Scientist: The target is DNA-directed RNA polymerase subunit beta from Nocardia fluminea, possibly just one domain of it: MTGRITMRAGLVGAVMMPIELAHRVRTTLDVRGVAPLPIIGHPRATMWTFLVRGDIVPVGDPAEVARLWAARVVVIRDGDIALPSPAPDPLMIRTWISPAISAFRPSGSVVLECARQCLAGQPRR

The starting minibinder is: MTANEAYERVFEAWKRTMIFLVREEPKKAKKALKELKKALKEFEKTDAKKKTIKKRRKEFKELEKEVN

Predicted complex (target, then binder):
């Protein structure tokens, strides 16, 4: 196995979620003009990971925590974030859905709130 | 330990398990799953509602199958 590429979470964080939810979130944010959205795909796990600014505060509300767990939404605020390798990955563990072409990262709190709104169904606003 | 403190530990261990599972790091995912099981045992000792405890236990069993 060739070398794994990682980045340390902190100033940059991540929000991981199932592909179906992630599609809705990406579409919603794109309509709202939040772009570009750097997104890592995990095809075998059927999950996408949005790379975001590390501005997400810990979730304190137990009901909100339970909703995130049930929806498989994972907020990454620390530790390493694994990035796709430029070399081909025959196991298809990680791939870019939308590559990070610049240093820009969307607000993590905005991405997370969008995911919450998508989980609650159609936003009325 | 309060129910809220124990629940937070369960949630954090679940997050680590999910992260390593998705990264395809099975040794680390199994280690995090053991921590989740331990945290869940502590949560079960609290005064949390039995319905909530039962739901977390079921979700743990499903995740255990995914990891192993």
């Amino acid at each position: 196995m060739t070398g794994r590429i990682t980045m340390r979470a902190g100033l940059v964080g991540a929000v991981m979620m199932p592909i179906e939810l992630a599609h809705r979130v990406r579409t919603t944010l794109d309509v709202r003009g939040v772009a570009p959205l750097p997104i890592i795909g995990h095809p075998r796990a059927t999950m996408w990971t949005f790379l975001v600014r590390g501005d997400i505060v810990p979730v304190g509300d137990p009901a909100e925590v339970a909703r995130l767990w049930a929806a498989r939404v994972v907020v990454i605020r620390d530790g390493d974030i694994a990035l796709p390798s430029p070399a081909p990955d025959p196991l298809m563990i990680r791939t870019w859905i939308s590559p990070a072409i610049s240093a820009f990262r969307p607000s993590g709190s905005v991405v997370l709130e969008c995911a919450r709104q998508c989980l609650a169904g159609q936003p009325r606003r | 330990m309060t129910a809220n403190e124990a629940y937070e530990r369960v949630f954090e261990a679940w997050k680590r398990t999910m992260i390593f599972l998705v990264r395809e790091e099975p040794k680390k995912a199994k280690k995090a799953l053991k921590e989740l099981k331990k945290a869940l045992k502590e949560f079960e000792k609290t005064d949390a509602k039995k319905k909530t405890i039962k739901k977390r236990r079921k979700e743990f069993k499903e995740l255990e199958k995914e990891v192993n």

Colleague: Every structure and outcome here comes from computational prediction, and none from an experiment.

Scientist: The first mutant changes R to K at position 23, E to G at position 24 and R to Y at position 56. What happens?

Colleague: The binder's R23 hydrogen-bonds to the target's D80 backbone, touches A82 and lies near the like-charged R4. Its E24 meets target R44 and I93, and its R56 rests on target W69. Predicted binding is greatly reduced. No reliable complex emerges, and the damage cannot be assigned to any one mutation.

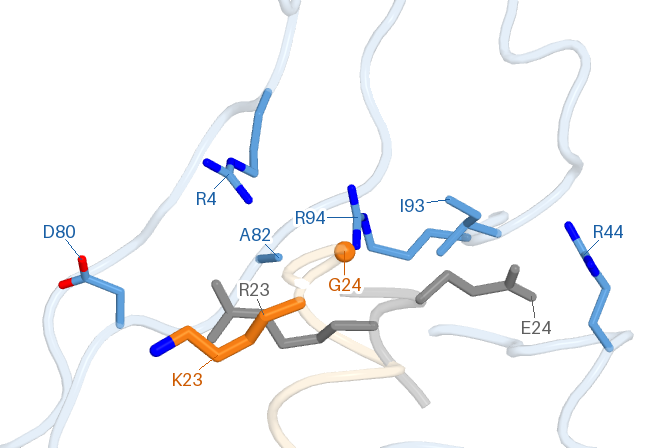
R23K and E24G near target R4, R44, D80 and I93, with old side chains gray, new ones orange and target residues blue. Here and below, any dashes link polar atoms that lie close in one sampled model; the text goes by what most predictions agree on, which may be fewer bonds.

Scientist: Back on the starting design, what about E to L at position 24 alone?

Colleague: This glutamate, in the loop after helix 1, forms a salt bridge with target R44 and leans on I93. With leucine, predicted affinity falls. The mutant's placement is uncertain, but losing the charge that pairs with the arginine is a likely cause.

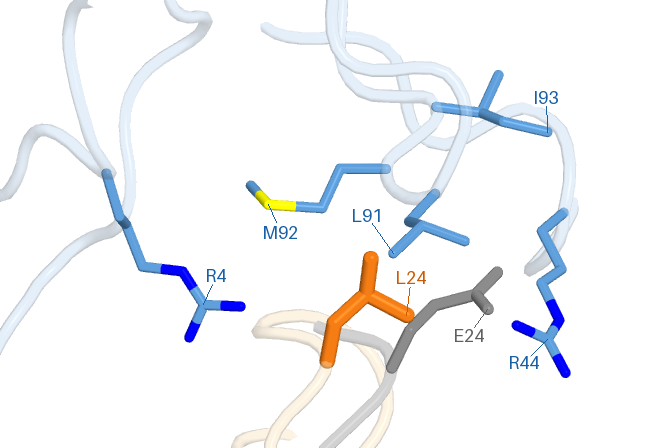
E24L beside target R4, R44 and I93.

Scientist: And R to F at position 56?

Colleague: The arginine, on helix 3, lies against target W69. This mutant outperforms the start in silico and becomes the best design so far. Phenylalanine keeps that contact and adds target V65 and A66, so a flat, uncharged ring probably suits this nonpolar helix face. Helix 1 contacts also shift, with binder Y7 gaining a hydrogen bond to the target's V59 backbone.

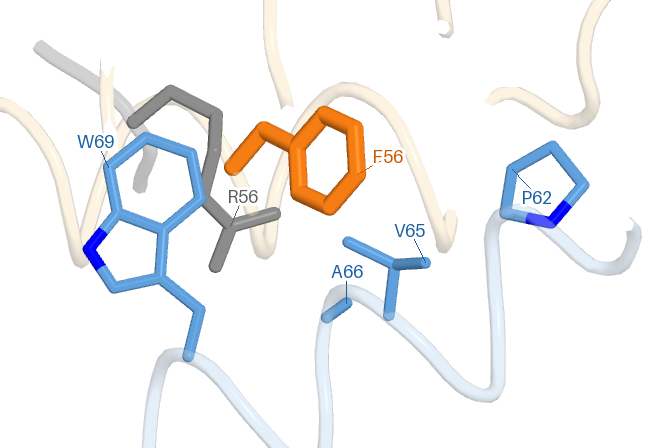
R56F with target P62, V65, A66 and W69.

Scientist: With F56 carried forward, what does L to W at position 36 do?

Colleague: The leucine reaches from helix 2 to target W69. The modelled interaction gets much weaker, and there is no dependable structure to inspect. Tryptophan may be too bulky here, crowding either the target or the binder's own helices.

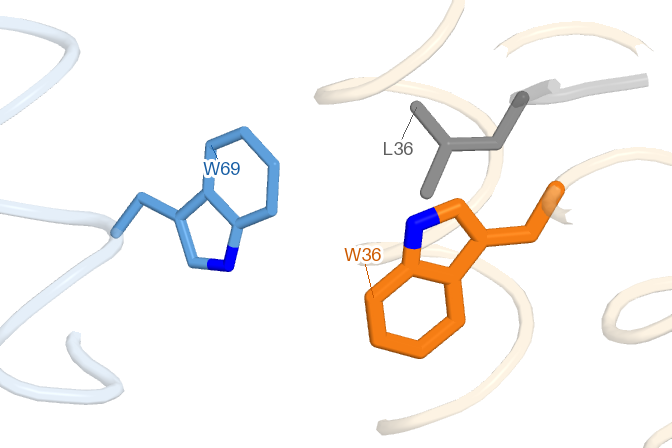
L36W next to target W69.

Scientist: How about L to P at position 63?

Colleague: This helix 3 leucine only grazes target W69. Predicted affinity falls sharply, leaving no clear binding arrangement. Proline lacks the backbone NH that a helix needs for hydrogen bonding, so a distorted helix seems a likelier cause than the loss of such a faint contact.

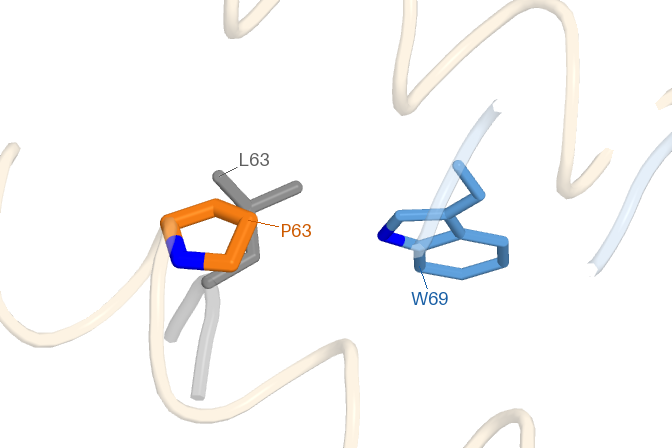
L63P next to target W69.

Scientist: What if F goes to W at position 56?

Colleague: The phenylalanine covers target V65, A66 and W69. Tryptophan underperforms it by a wide margin in silico, and the binder cannot be placed with confidence. Being aromatic is apparently not enough, and the larger double ring may not fit the space.

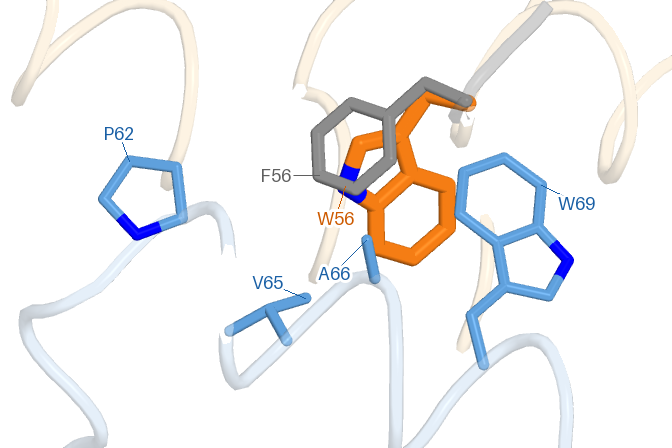
F56W laid onto the earlier design's pose, with target P62, V65, A66 and W69.

Scientist: What comes of E to N at position 24?

Colleague: In the best design so far, the glutamate still pairs with target R44 and touches I93. Predicted binding is reduced. Asparagine retains I93 but loses R44, as one might expect of a shorter, neutral side chain that cannot make a salt bridge.

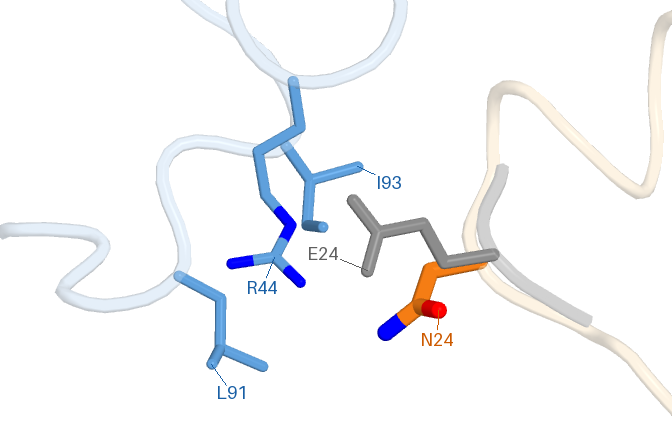
E24N with target R44, L91 and I93.

Scientist: And E to D at position 24?

Colleague: The same contacts with target R44 and I93 are in play, and the modelled interaction becomes far weaker. Aspartate touches only I93. It keeps the negative charge but is one carbon shorter, which suggests that reach matters as well as charge. The contacts do not explain why it costs more than asparagine.

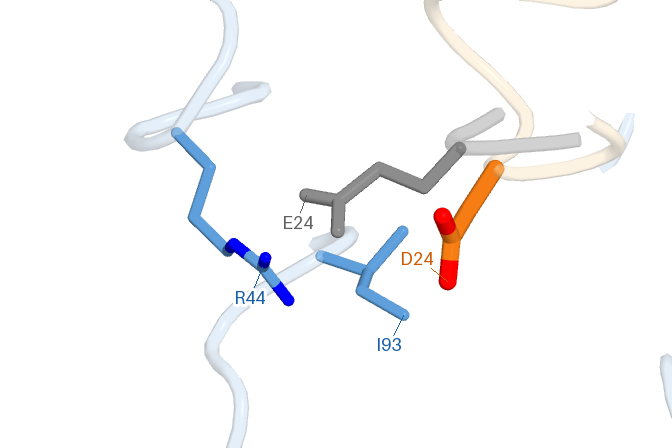
E24D with target R44 and I93.

Scientist: Another mutant combines R to K at position 23, F to Y at position 60 and L to V at position 63. How does it fare?

Colleague: Binder R23 hydrogen-bonds to the target's D80 backbone. On helix 3, F60 sits against target W69, which L63 just brushes. Predicted affinity drops steeply. With no trustworthy pose and all three changed together, their effects cannot be separated.

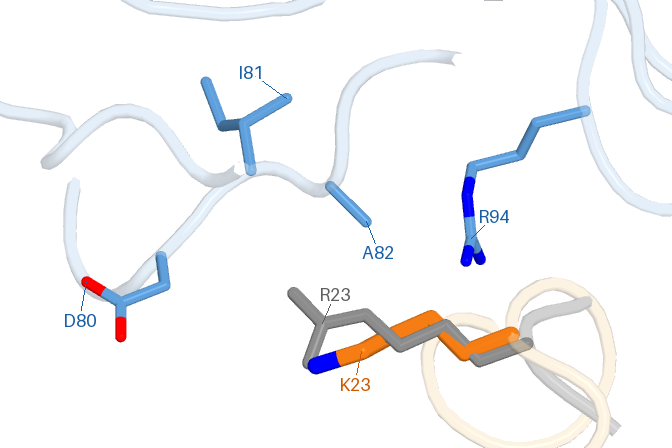
R23K with target D80, I81, A82 and R94.

Scientist: What about E to A at position 59?

Colleague: This helix 3 glutamate lies across target W69 and A70. The mutant underperforms in silico. Alanine reaches only W69, while binder F60 loses its contact with that tryptophan and binder E24 its packing against target R44. The longer side chain probably supplies useful contact surface, even without a salt bridge.

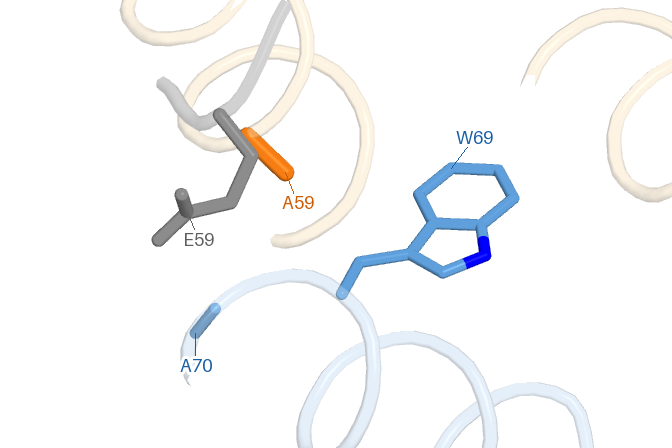
E59A with target W69 and A70.

Scientist: What follows from I to E at position 19?

Colleague: The isoleucine, on helix 1, contacts I76 in a target strand. Predicted binding is strongly reduced, and no convincing complex forms. A plausible reason is the cost of stripping water from a charged group beside a hydrophobic side chain.

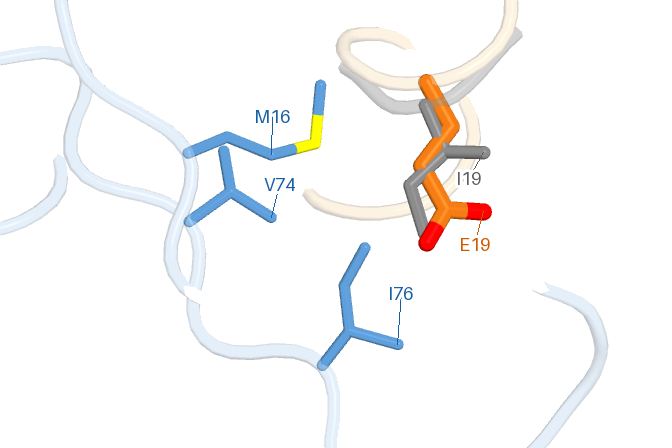
I19E with target M16, V74 and I76.

Scientist: And K to L at position 15?

Colleague: This helix 1 lysine makes only glancing contact with target V74 and V75. With leucine the modelled interaction gets much weaker, and the pose is unresolved. In the starting design the lysine hydrogen-bonds to the V75 backbone, so this spot may need a polar group, which leucine cannot offer.

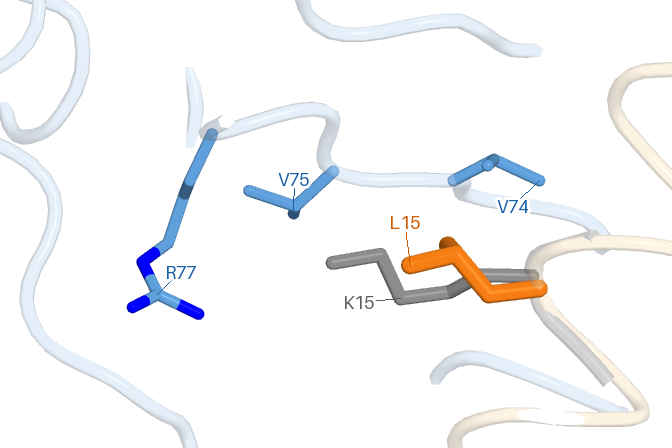
K15L with target V74, V75 and R77.

Scientist: What does F to Q at position 56 give?

Colleague: The ring being replaced rests on target V65, A66 and W69. Predicted affinity falls a long way. The new contacts cannot be read reliably, but flexible, polar glutamine is presumably a poor match for that patch. Taken with arginine and tryptophan, it suggests that both size and nonpolar character matter.

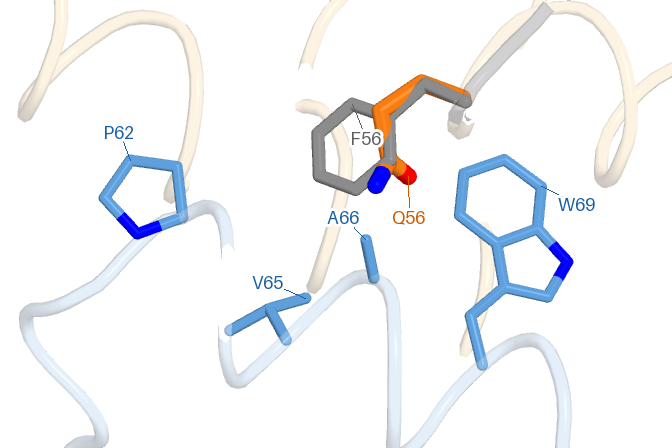
F56Q laid onto the earlier design's pose, with target P62, V65, A66 and W69.

Scientist: How about E to F at position 66?

Colleague: Near the end of helix 3, this glutamate forms a salt bridge with target R72. Predicted binding is reduced. Phenylalanine finds no lasting partner, and other contacts slip, including binder V22 against target A45 and binder F56 against target V65. The charge pair may help hold the binder in position.

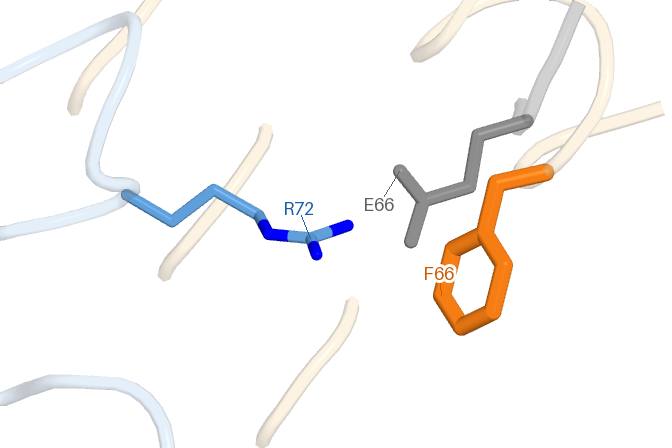
E66F beside target R72.

Scientist: What happens with K to N at position 15?

Colleague: Again the lysine only skims target V74 and V75. Predicted binding is greatly improved, making this the best design so far. Asparagine settles against both valines and hydrogen-bonds to the V75 backbone. Its short amide seems well placed to satisfy the strand's backbone, something leucine cannot do. Binder F11 also gains contacts with target W69 and V75, although binder R23 loses its bond to target D80.

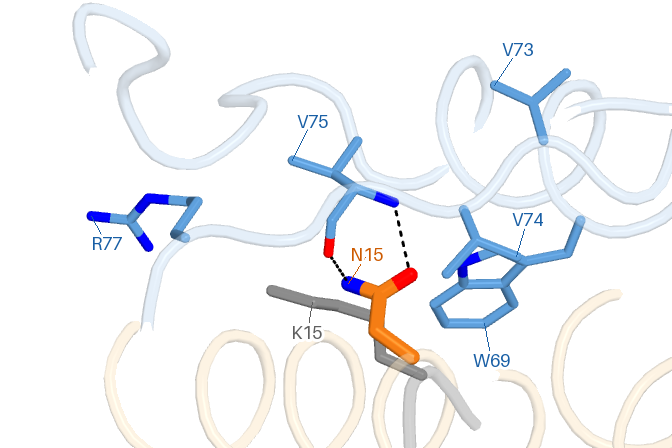
K15N with target V73, V74, V75 and R77.

Scientist: Keeping N15 and F56, what about R to Y at position 23?

Colleague: The arginine, at the end of helix 1, now sits near two like charges, target R4 and R94. Predicted affinity rises, and the mutation is kept. Tyrosine lies against target H42 and A82 and hydrogen-bonds to the A82 backbone, while binder V22 picks up target M47. The gain probably comes from exchanging repulsion for ring packing.

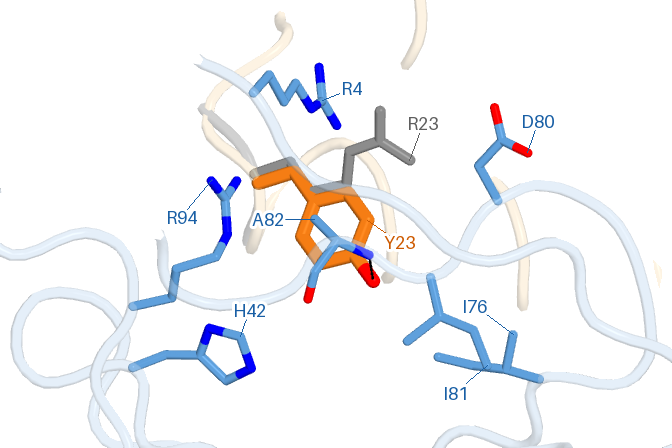
R23Y with target R4, H42, A82 and R94.

Scientist: On that design, a mutant changes Y to A at position 7, W to Y at position 14 and I to T at position 19. What is the result?

Colleague: All are on the binder's helix 1. Y7 hydrogen-bonds to the target's V59 backbone and contacts V59, P62 and V65. W14 touches target W69 and V74, and I19 touches target V74 and I76. The combination outperforms the best design so far in silico and takes its place.

Y14 keeps the tryptophan's partners and adds a hydrogen bond to the target's V73 backbone. A7 retains only target P62, and T19 has just a light hold on the isoleucine's partners. Binder E8 now hydrogen-bonds to the target backbone at V59 and G60. These bonds may outweigh the lost packing, but no single mutation can take the credit.

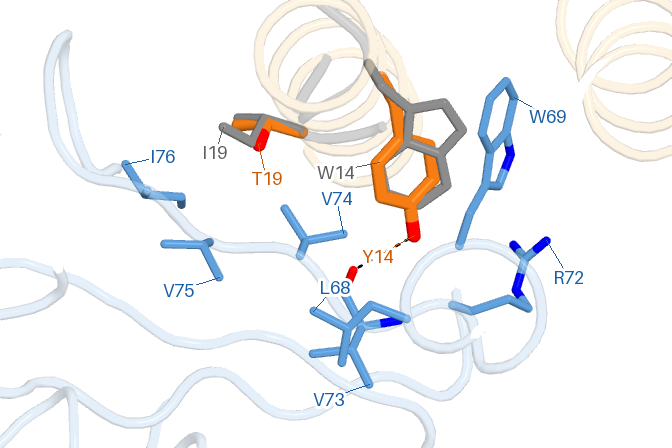
W14Y and I19T with target W69, V73, V74 and I76.

Scientist: From there, what about E to Q at position 8, Y to F at position 23 and E to M at position 25?

Colleague: Besides those backbone bonds, binder E8 touches target P58 and forms a salt bridge with R77. Y23 contacts target H42, I81 and A82, bonding to the A82 backbone, and the loop's E25 pairs with target R4. Predicted binding is essentially unchanged, so these mutations are not carried forward.

Q8 touches target P58 and V59, and M25 lies along target R4, with both salt bridges gone. F23 keeps the ring's packing, loses the A82 bond, and adds target M16 and a backbone hydrogen bond to target R94. New contacts may offset the lost polar ones, though individual gains and losses could be hidden in the combination.

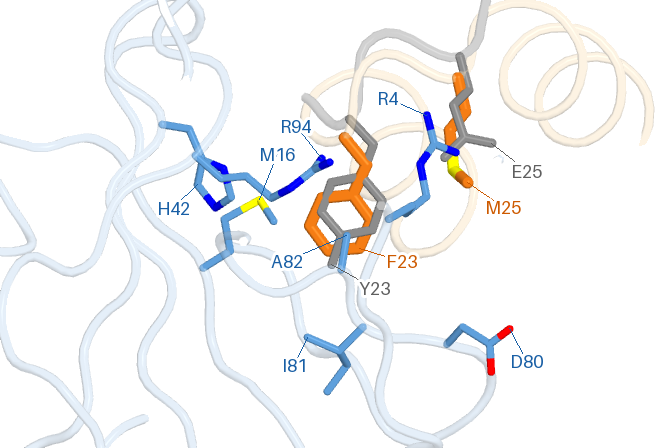
Y23F and E25M with target R4, M16, H42, I81, A82 and R94.

Scientist: Which design comes out best overall?

Colleague: The one carrying A7, Y14, N15, T19, Y23 and F56. It far outperforms the start in silico, with a confidently predicted interface: MTANEAAERVFEAYNRTMTFLVYEEPKKAKKALKELKKALKEFEKTDAKKKTIKKFRKEFKELEKEVN

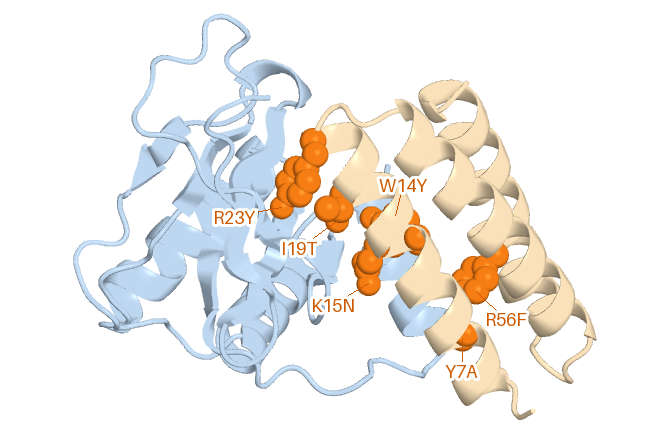
The whole final complex, with the target pale blue, the binder pale orange and side chains that differ from the start as orange spheres.

Scientist: So what does this target want from a binder?

Colleague: The predictions favor covering the target helix from P62 to A70 with closely fitting, mostly nonpolar side chains. Phenylalanine is preferred at binder position 56, with V10, F11, L36, F60 and the long E59 sharing that surface. Along the target's V73 to V75, they favor side chains that hydrogen-bond to the backbone: above all asparagine at 15, and perhaps tyrosine at 14, which appears only alongside other mutations. An aromatic ring at 23 suits target H42 and A82. Glutamates at 24 and 66 are favored for pairing with target R44 and R72, while those at 8 and 25 look more replaceable, at least in combination.

They argue against shortening or neutralizing binder E24, and against arginine at 23, leucine at 15 and glutamate at 19. Also disfavored are tryptophan at 36 or 56, glutamine at 56, alanine at 59, phenylalanine at 66 and a proline at 63, within helix 3.